The target is an AraC effector-binding domain-containing protein from Actinomycetes, possibly a single domain of it: MSGYEVRVEERAGRPAAVIRADVPYDDLATFLSGAFTEVMGAVAEQGASLAGPPFGRYTPTERGFGVTAGFPVDRPMPARGRVVPDKLTSGAVAVTLHTGPYSDVGEAYRAVMQWVSAHGMTVAGEAWETYLDGPEVALPRTEVCLPCTRAAATGA

The starting design is a 72-residue minibinder: MSEDEEKIKKYFKELIEEFIEFFGFDEEQTEYVRSFLDRFVKRFLKKKDGKESFSKIFRFLLIMIIYVAQNR

The predicted pose of the binder on its target:
């Protein structure tokens, strides 16, 4: 048993402002810090508002991570430099909360992946992390989110 | 290769095999994840960072497994 509680939520797509990059494996933390700062600045310059905590959505690349990092925003925004519009993932999402060092977040991924499998569901999209607390917090909270769907017969 | 490196490699191989079974990966998916691990572990073990790197590899490999699984 993982000690993580997993729940499924139905999420609506929300506008977001993000930076995308192919980030070398060892550079992720430095990239995220800079990216979140740059997105916040772009949102403020346009007079828009952040509509929730920062997030990172990840894929693997040969060099490290394909990263989409940014914030939900109160309205769609035009591109400004590296900051581009995006949408948060919609649909069913398996969610668990990790409280502790960011470096230990893998256990939350393992737990949510096991849960999805054990409940007869399939992975439906890229996982993401929502950062509820900043690095100044001793035991920061991080949501790990895995899009999922119940497997359907393909011959429908 | 140090004893610690062998244990880390064994752990990650077992992790991948666990999820190959859990998600029912087909032959192509299985070969992809096993090959990725081989290349990634070789590159990672050349960097000499030990403890801190285990947690990063763990997270990265799980993200890679999710990536492969979403193609179903």
């Amino acid at each position: 048993m993982s000690g993580y509680e997993v729940r499924v939520e139905e999420r609506a797509g929300r506008p977001a402002a993000v930076i995308r990059a192919d980030v070398p494996y060892d550079d992720l933390a430095t990239f995220l810090s800079g990216a979140f700062t740059e997105v916040m600045g772009a949102v403020a310059e346009q007079g828009a508002s952040l509509a929730g905590p920062p997030f990172g959505r990840y894929t693997p690349t040969e060099r490290g991570f394909g990263v989409t990092a940014g914030f939900p925003v109160d309205r769609p925004m035009p591109a400004r430099g590296r900051v581009v519009p995006d949408k948060l993932t919609s649909g069913a999402v398996a969610v668990t909360l990790h409280t502790g060092p960011y470096s230990d977040v893998g256990e939350a991924y393992r737990a949510v992946m096991q849960w999805v499998s054990a409940h007869g569901m399939t992975v439906a999209g890229e996982a993401w992390e929502t950062y509820l607390d900043g690095p100044e917090v001793a035991l920061p909270r991080t949501e790990v989110c895995l899009p999922c769907t119940r497997a359907a017969a393909t011959g429908a | 290769m140090s004893e610690d490196e062998e244990k880390i490699k064994k752990y990650f191989k077992e992790l991948i095999e666990e999820f190959i079974e859990f998600f029912g990966f087909d032959e192509e998916q299985t070969e992809y994840v096993r090959s990725f691990l081989d290349r990634f572990v070789k590159r990672f073990l050349k960097k000499k960072d030990g403890k801190e790197s285990f947690s990063k590899i763990f997270r990265f490999l799980l993200i890679m497994i999710i990536y492969v699984a979403q193609n179903r």

Binder helix 1 lies along the target helix bearing R110, M113, Q114 and S117. Binder helix 3 runs between that helix and the target strand residues Y58, T59, P60 and F65, while helix 2 reaches target Y25 and E62. All structures and binding effects here are computed and remain to be tested experimentally.

The first trial, I65->F in helix 3, sharply decreases predicted affinity. The phenylalanine still touches target M113, but binder L15 and F19 lose their packing against target R110. The larger ring may crowd this spot and displace helix 1.

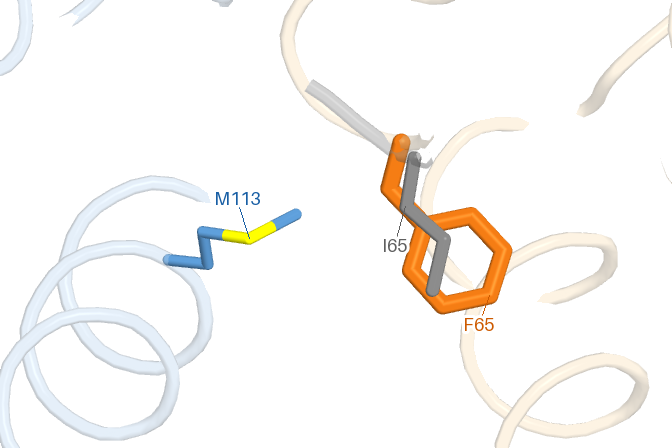
I65->F beside target M113, with the old side chain in gray, the new one in orange and target residues in blue. The close-ups each come from a single predicted structure, whose polar contacts are dashed; the description keeps to bonds found in a majority of the models.

With K13->D in helix 1, computed binding goes down. Neither side chain has a lasting contact with the target. Elsewhere, binder F23 leaves target S117 and binder Q70 picks up target V123, but these shifts do not clearly explain the loss.

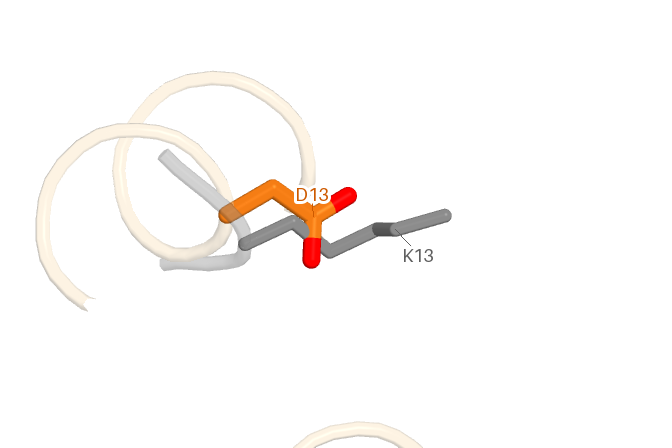
K13->D, with no target residue near enough to be drawn.

F19->L, also in helix 1, is predicted to impair binding severely. The phenylalanine spans target R110, M113 and Q114, whereas leucine reaches only M113. Binder L15, E18 and F22 also lose contacts along this target helix, suggesting that the broad ring helps seat its neighbors.

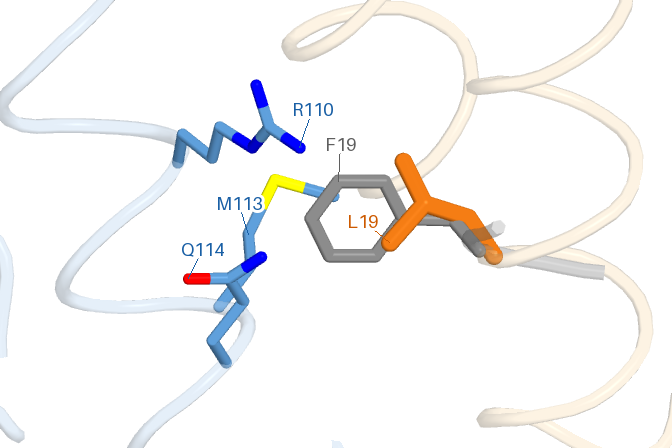
F19->L with target R110, M113 and Q114.

E18->R/F19->H/A69->S is expected to reduce affinity greatly. Binder E18 forms a salt bridge with target R110 and a hydrogen bond to Q114, and arginine replaces both with a positive charge close to R110. Binder H19 keeps only target M113, and S69 scarcely reaches target V123. Charge repulsion and lost packing are both plausible causes, and the trial does not separate them.

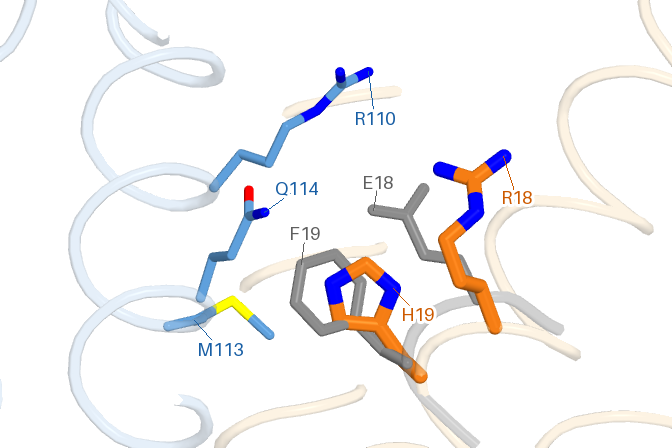
F19->H and E18->R with target R110, M113 and Q114.

Predicted affinity decreases steeply with L15->Q/K47->T/I63->T. Binder position 15 trades packing on target R110 for a hydrogen bond, and loop position 47 loses its salt bridge to target D26. Binder I63 sits among target Y58, T59, F65 and Y109, but the smaller, polar threonine retains only Y109. Threonine looks poorly suited to this aromatic pocket, although any of the edits may contribute.

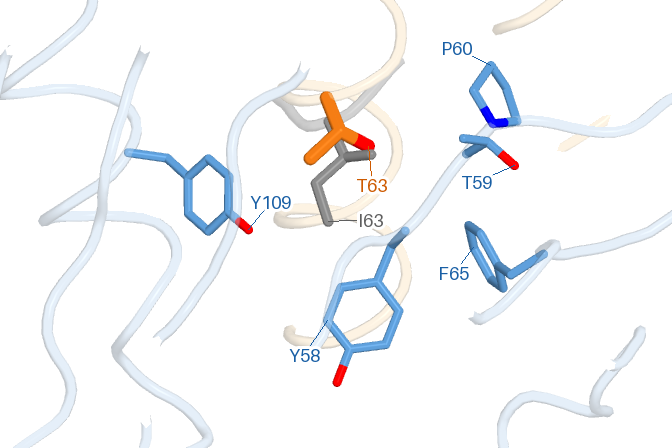
I63->T with target Y58, T59, P60, F65 and Y109.

In helix 2, R39->Y is predicted to impair binding. The arginine pairs with target E62, which the uncharged tyrosine only grazes, and binder R43 loses its hydrogen bond to the E62 backbone. These polar links probably help hold this edge of the interface.

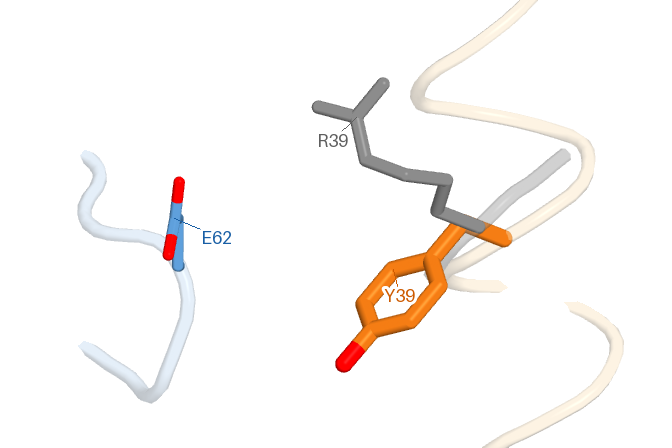
R39->Y beside target E62.

F60->A in helix 3 leaves computed binding essentially unchanged. Alanine stays against target Y25 and F65 while giving up target P60 and G64. Despite its extensive contacts, the binder's ring appears to add little here.

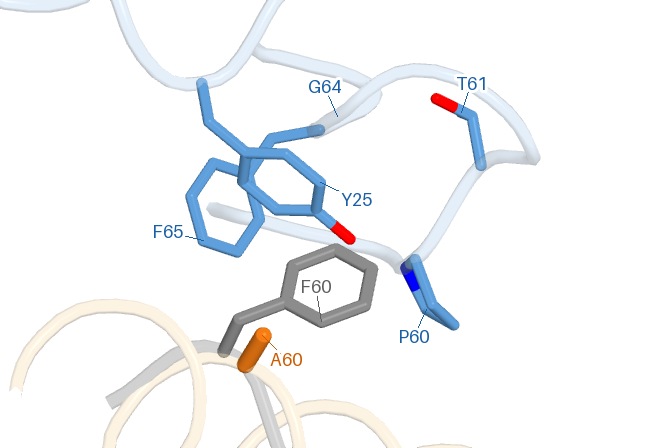
F60->A with target Y25, P60, T61, G64 and F65.

For F58->L/I65->D/I66->V, all in helix 3, predicted affinity decreases drastically. The binder can no longer be placed reliably, so its new contacts are unknown. Originally, binder F58 covers target G106, E107 and R110, I65 rests on M113, and I66 meets Y109, M113, A127 and L146. Putting a charge beside the nonpolar M113 could be costly, but no single edit is isolated.

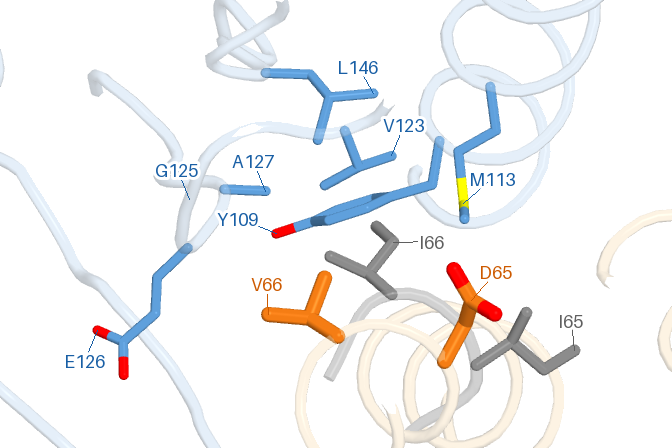
I66->V and I65->D with target Y109, M113, V123, G125, E126, A127 and L146.

Computed binding goes down sharply with I63->M. Methionine keeps target Y58, F65 and Y109 but loses T59, and binder R43 releases the backbone of target E62. The contact changes are modest for so large an effect. The pocket may prefer a compact, branched nonpolar side chain to a long, flexible one.

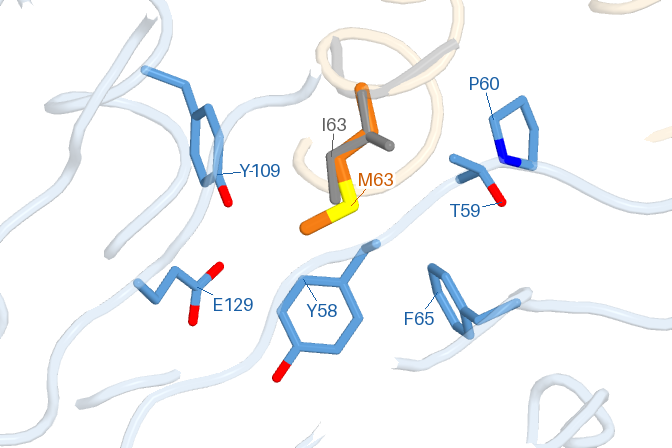
I63->M with target Y58, T59, P60, F65, Y109 and E129.

F19->R/M64->L/Q70->E is expected to reduce affinity substantially. Like leucine and histidine, arginine at binder position 19 touches only target M113. Binder L64 preserves the contact with target P60, while E70 gains target V123 but brings a negative charge near E126. Since replacing F19 alone causes a large predicted loss, that edit is a likely contributor.

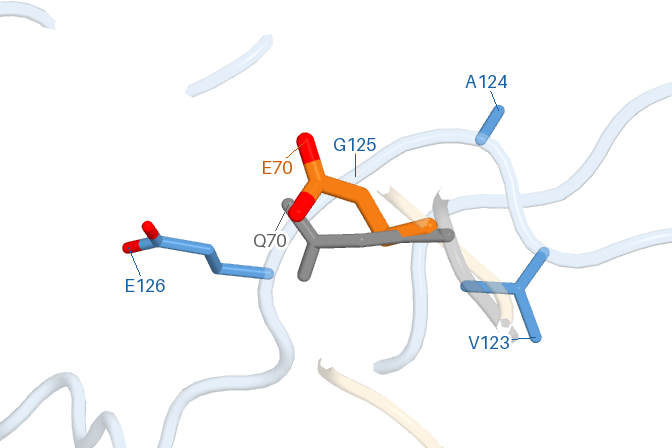
Q70->E with target V123, A124, G125 and E126.

With F22->D in helix 1, predicted affinity increases. Aspartate gives up the ring's packing on target Q114 and S117 and keeps the backbone hydrogen bond to S117. The contacts do not explain the gain, though a small polar residue may suit this polar edge better than a bulky hydrophobic one. The edit is carried forward in the best design so far.

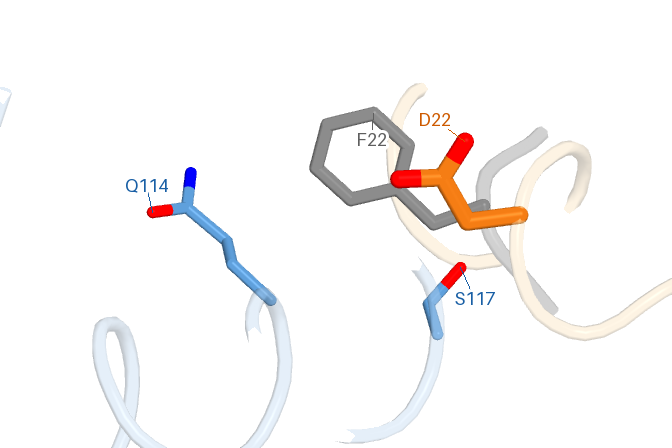
F22->D with target Q114 and S117.

Adding F44->H/L62->M/Q70->N is predicted to improve binding further. Binder H44 stays against target Y25, and M62 keeps target Y109, R110 and M113 while losing G106. The shorter amide of binder N70 packs against target V123 and G125 and hydrogen-bonds to the G125 backbone. Elsewhere, binder Y11 gains a hydrogen bond to target E107, F23 moves from target V123 to V116, and K56 leaves target Y25. The new hydrogen bonds may help, but the gain belongs to the edits as a set. All three join D22 in the best design so far, the basis for what follows.

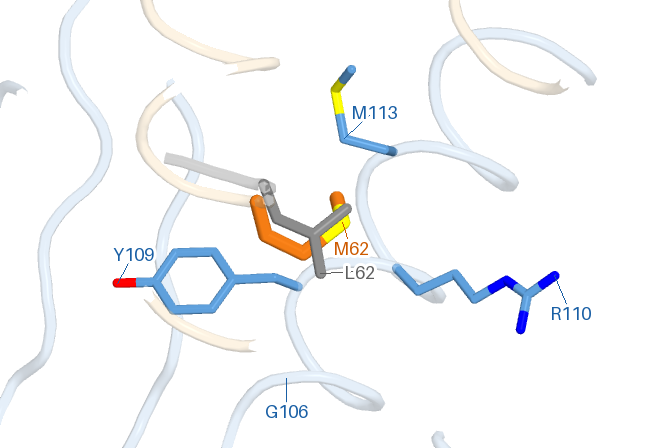
L62->M with target G106, Y109, R110 and M113.

I66->V, now tested alone, has little effect on predicted affinity. Valine keeps target M113 but no longer reaches Y109, A127 or L146, and binder M62 picks up target G106. This tolerance suggests that F58->L or I65->D drove the earlier loss, although that trial used the starting design. Isoleucine is retained.

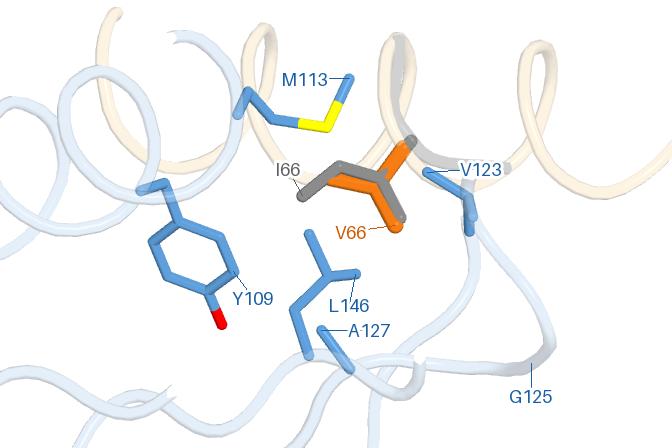
I66->V with target Y109, M113, V123, G125, A127 and L146.

Computed binding holds about level with Y67->E, near the end of helix 3. Glutamate keeps target P60, loses T59 and lies close to the like charge of target E126. The position may be exposed enough for water to screen that repulsion. The edit is not kept.

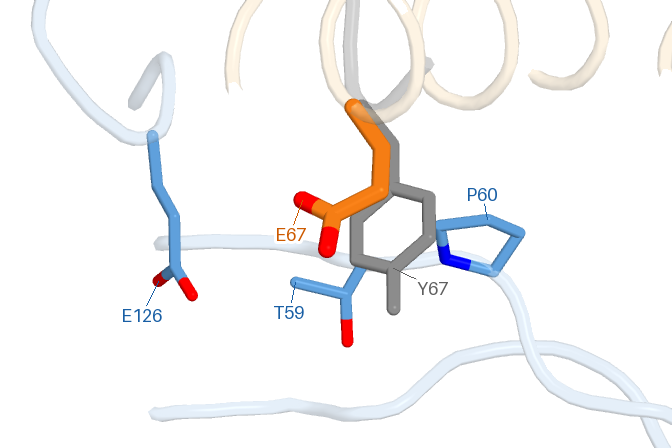
Y67->E with target T59, P60 and E126.

L15->I in helix 1 is expected to leave affinity much the same. Both side chains pack against target R110, and binder D22 adds a contact with target S117. Either isomer seems able to cover the nonpolar stem of the arginine, and leucine stays.

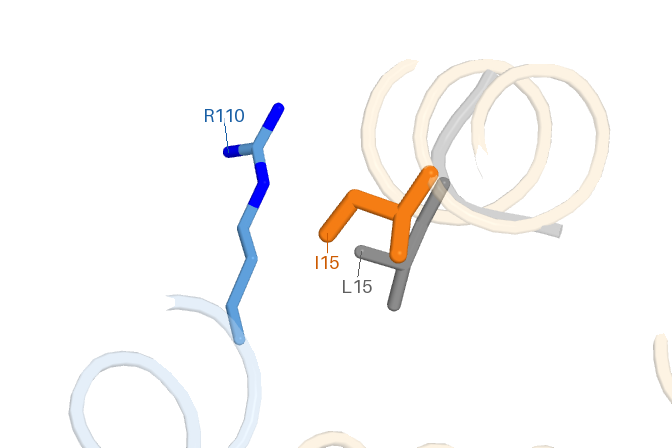
L15->I beside target R110.

I66->F is predicted to impair binding strongly. The ring touches the same target residues as isoleucine: Y109, M113, A127 and L146. However, binder Y11 and R59 lose hydrogen bonds to target E107 and Y131, and binder S55 shifts from target D104 to S103. Given that valine is tolerated, the extra bulk probably pushes the binder out of position.

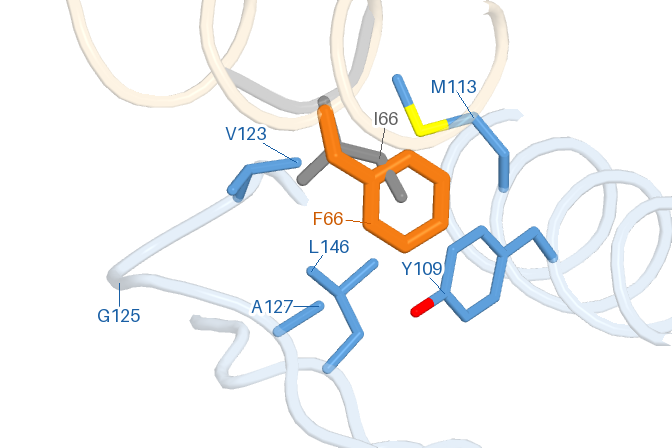
I66->F with target Y109, M113, V123, G125, A127 and L146.

With Y11->F/H44->Q/S53->E, predicted affinity barely moves. Without its hydroxyl, binder position 11 loses the hydrogen bonds to target E107 and R110. Binder Q44 still packs on target Y25, and position 53 remains only in marginal contact with it. The Y11 hydrogen bonds appear dispensable, unless the other edits compensate. None of these edits is retained.

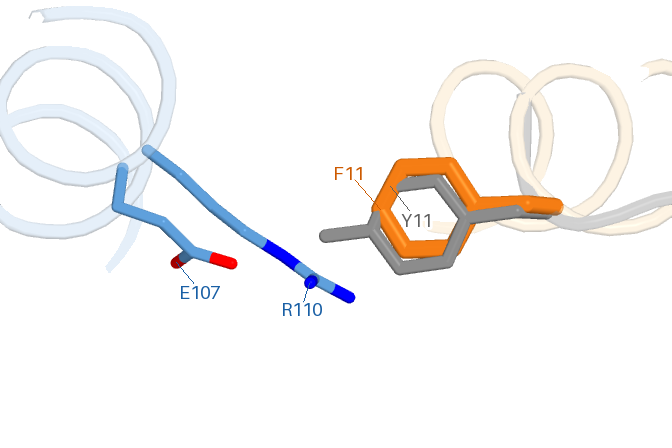
Y11->F with target E107 and R110.

F60->S/I63->V/Y67->V also leaves computed binding about where it was. Binder S60 exchanges the ring's packing for a hydrogen bond to target Y25, and V67 makes only glancing contact. Binder V63 keeps target Y58, T59, F65 and Y109 and adds target P60. Valine is both branched and nonpolar, which may explain why it is accommodated here, unlike methionine or threonine in the earlier trials. The best design so far is unchanged.

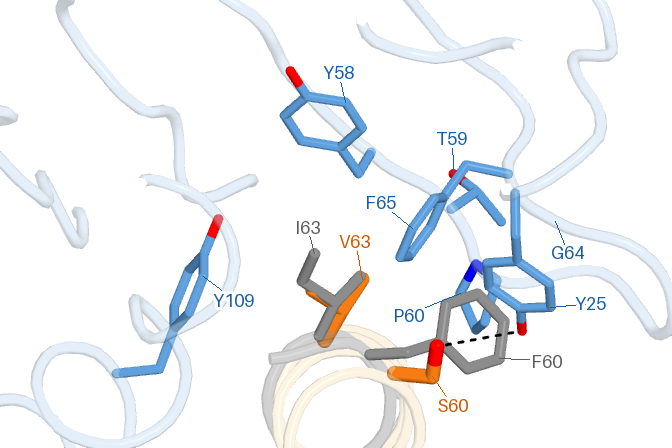
I63->V and F60->S with target Y25, Y58, T59, P60, G64, F65 and Y109.

The best design overall carries F22->D/F44->H/L62->M/Q70->N. Its interface is modelled with confidence, and its predicted affinity is far above that of the start: MSEDEEKIKKYFKELIEEFIEDFGFDEEQTEYVRSFLDRFVKRHLKKKDGKESFSKIFRFLMIMIIYVANNR

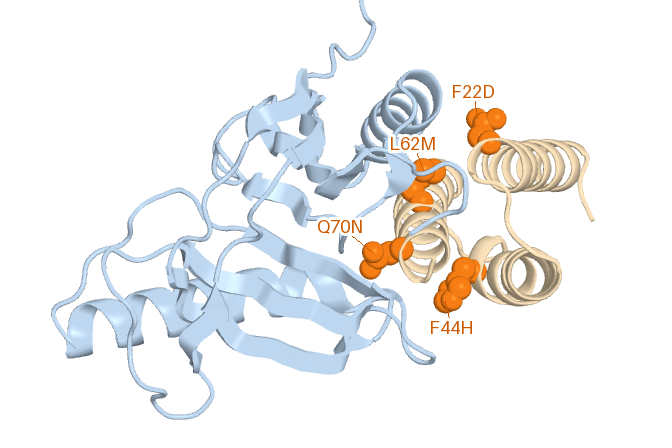
The final complex, with the target in pale blue, the binder in pale orange and side chains that differ from the start as orange spheres.

For this target, the predictions favor a closely fitted nonpolar core. Binder position 19 does best with phenylalanine across target R110, M113 and Q114. Position 63 suits isoleucine or valine in the pocket formed by target Y58, T59, F65 and Y109. Beside target M113, isoleucine is favored at binder position 65 and isoleucine or valine at 66, while leucine or isoleucine at 15 covers target R110.

Around that core, the predictions favor aspartate at binder position 22, arginine at 39, lysine over aspartate at 13, and H44, M62 and N70 as a group. Binder E18 opposite target R110 and F58 along the same helix seem worth keeping, though each was changed only alongside other edits. Binder positions 60 and 67 accept varied side chains, and Y11 appears able to lose its hydroxyl. The main changes to avoid are replacing F19, putting phenylalanine at 65 or 66, and putting methionine at 63. Less certainly, the predictions also disfavor a polar residue at 63, a charge at 65 and a positive charge facing target R110.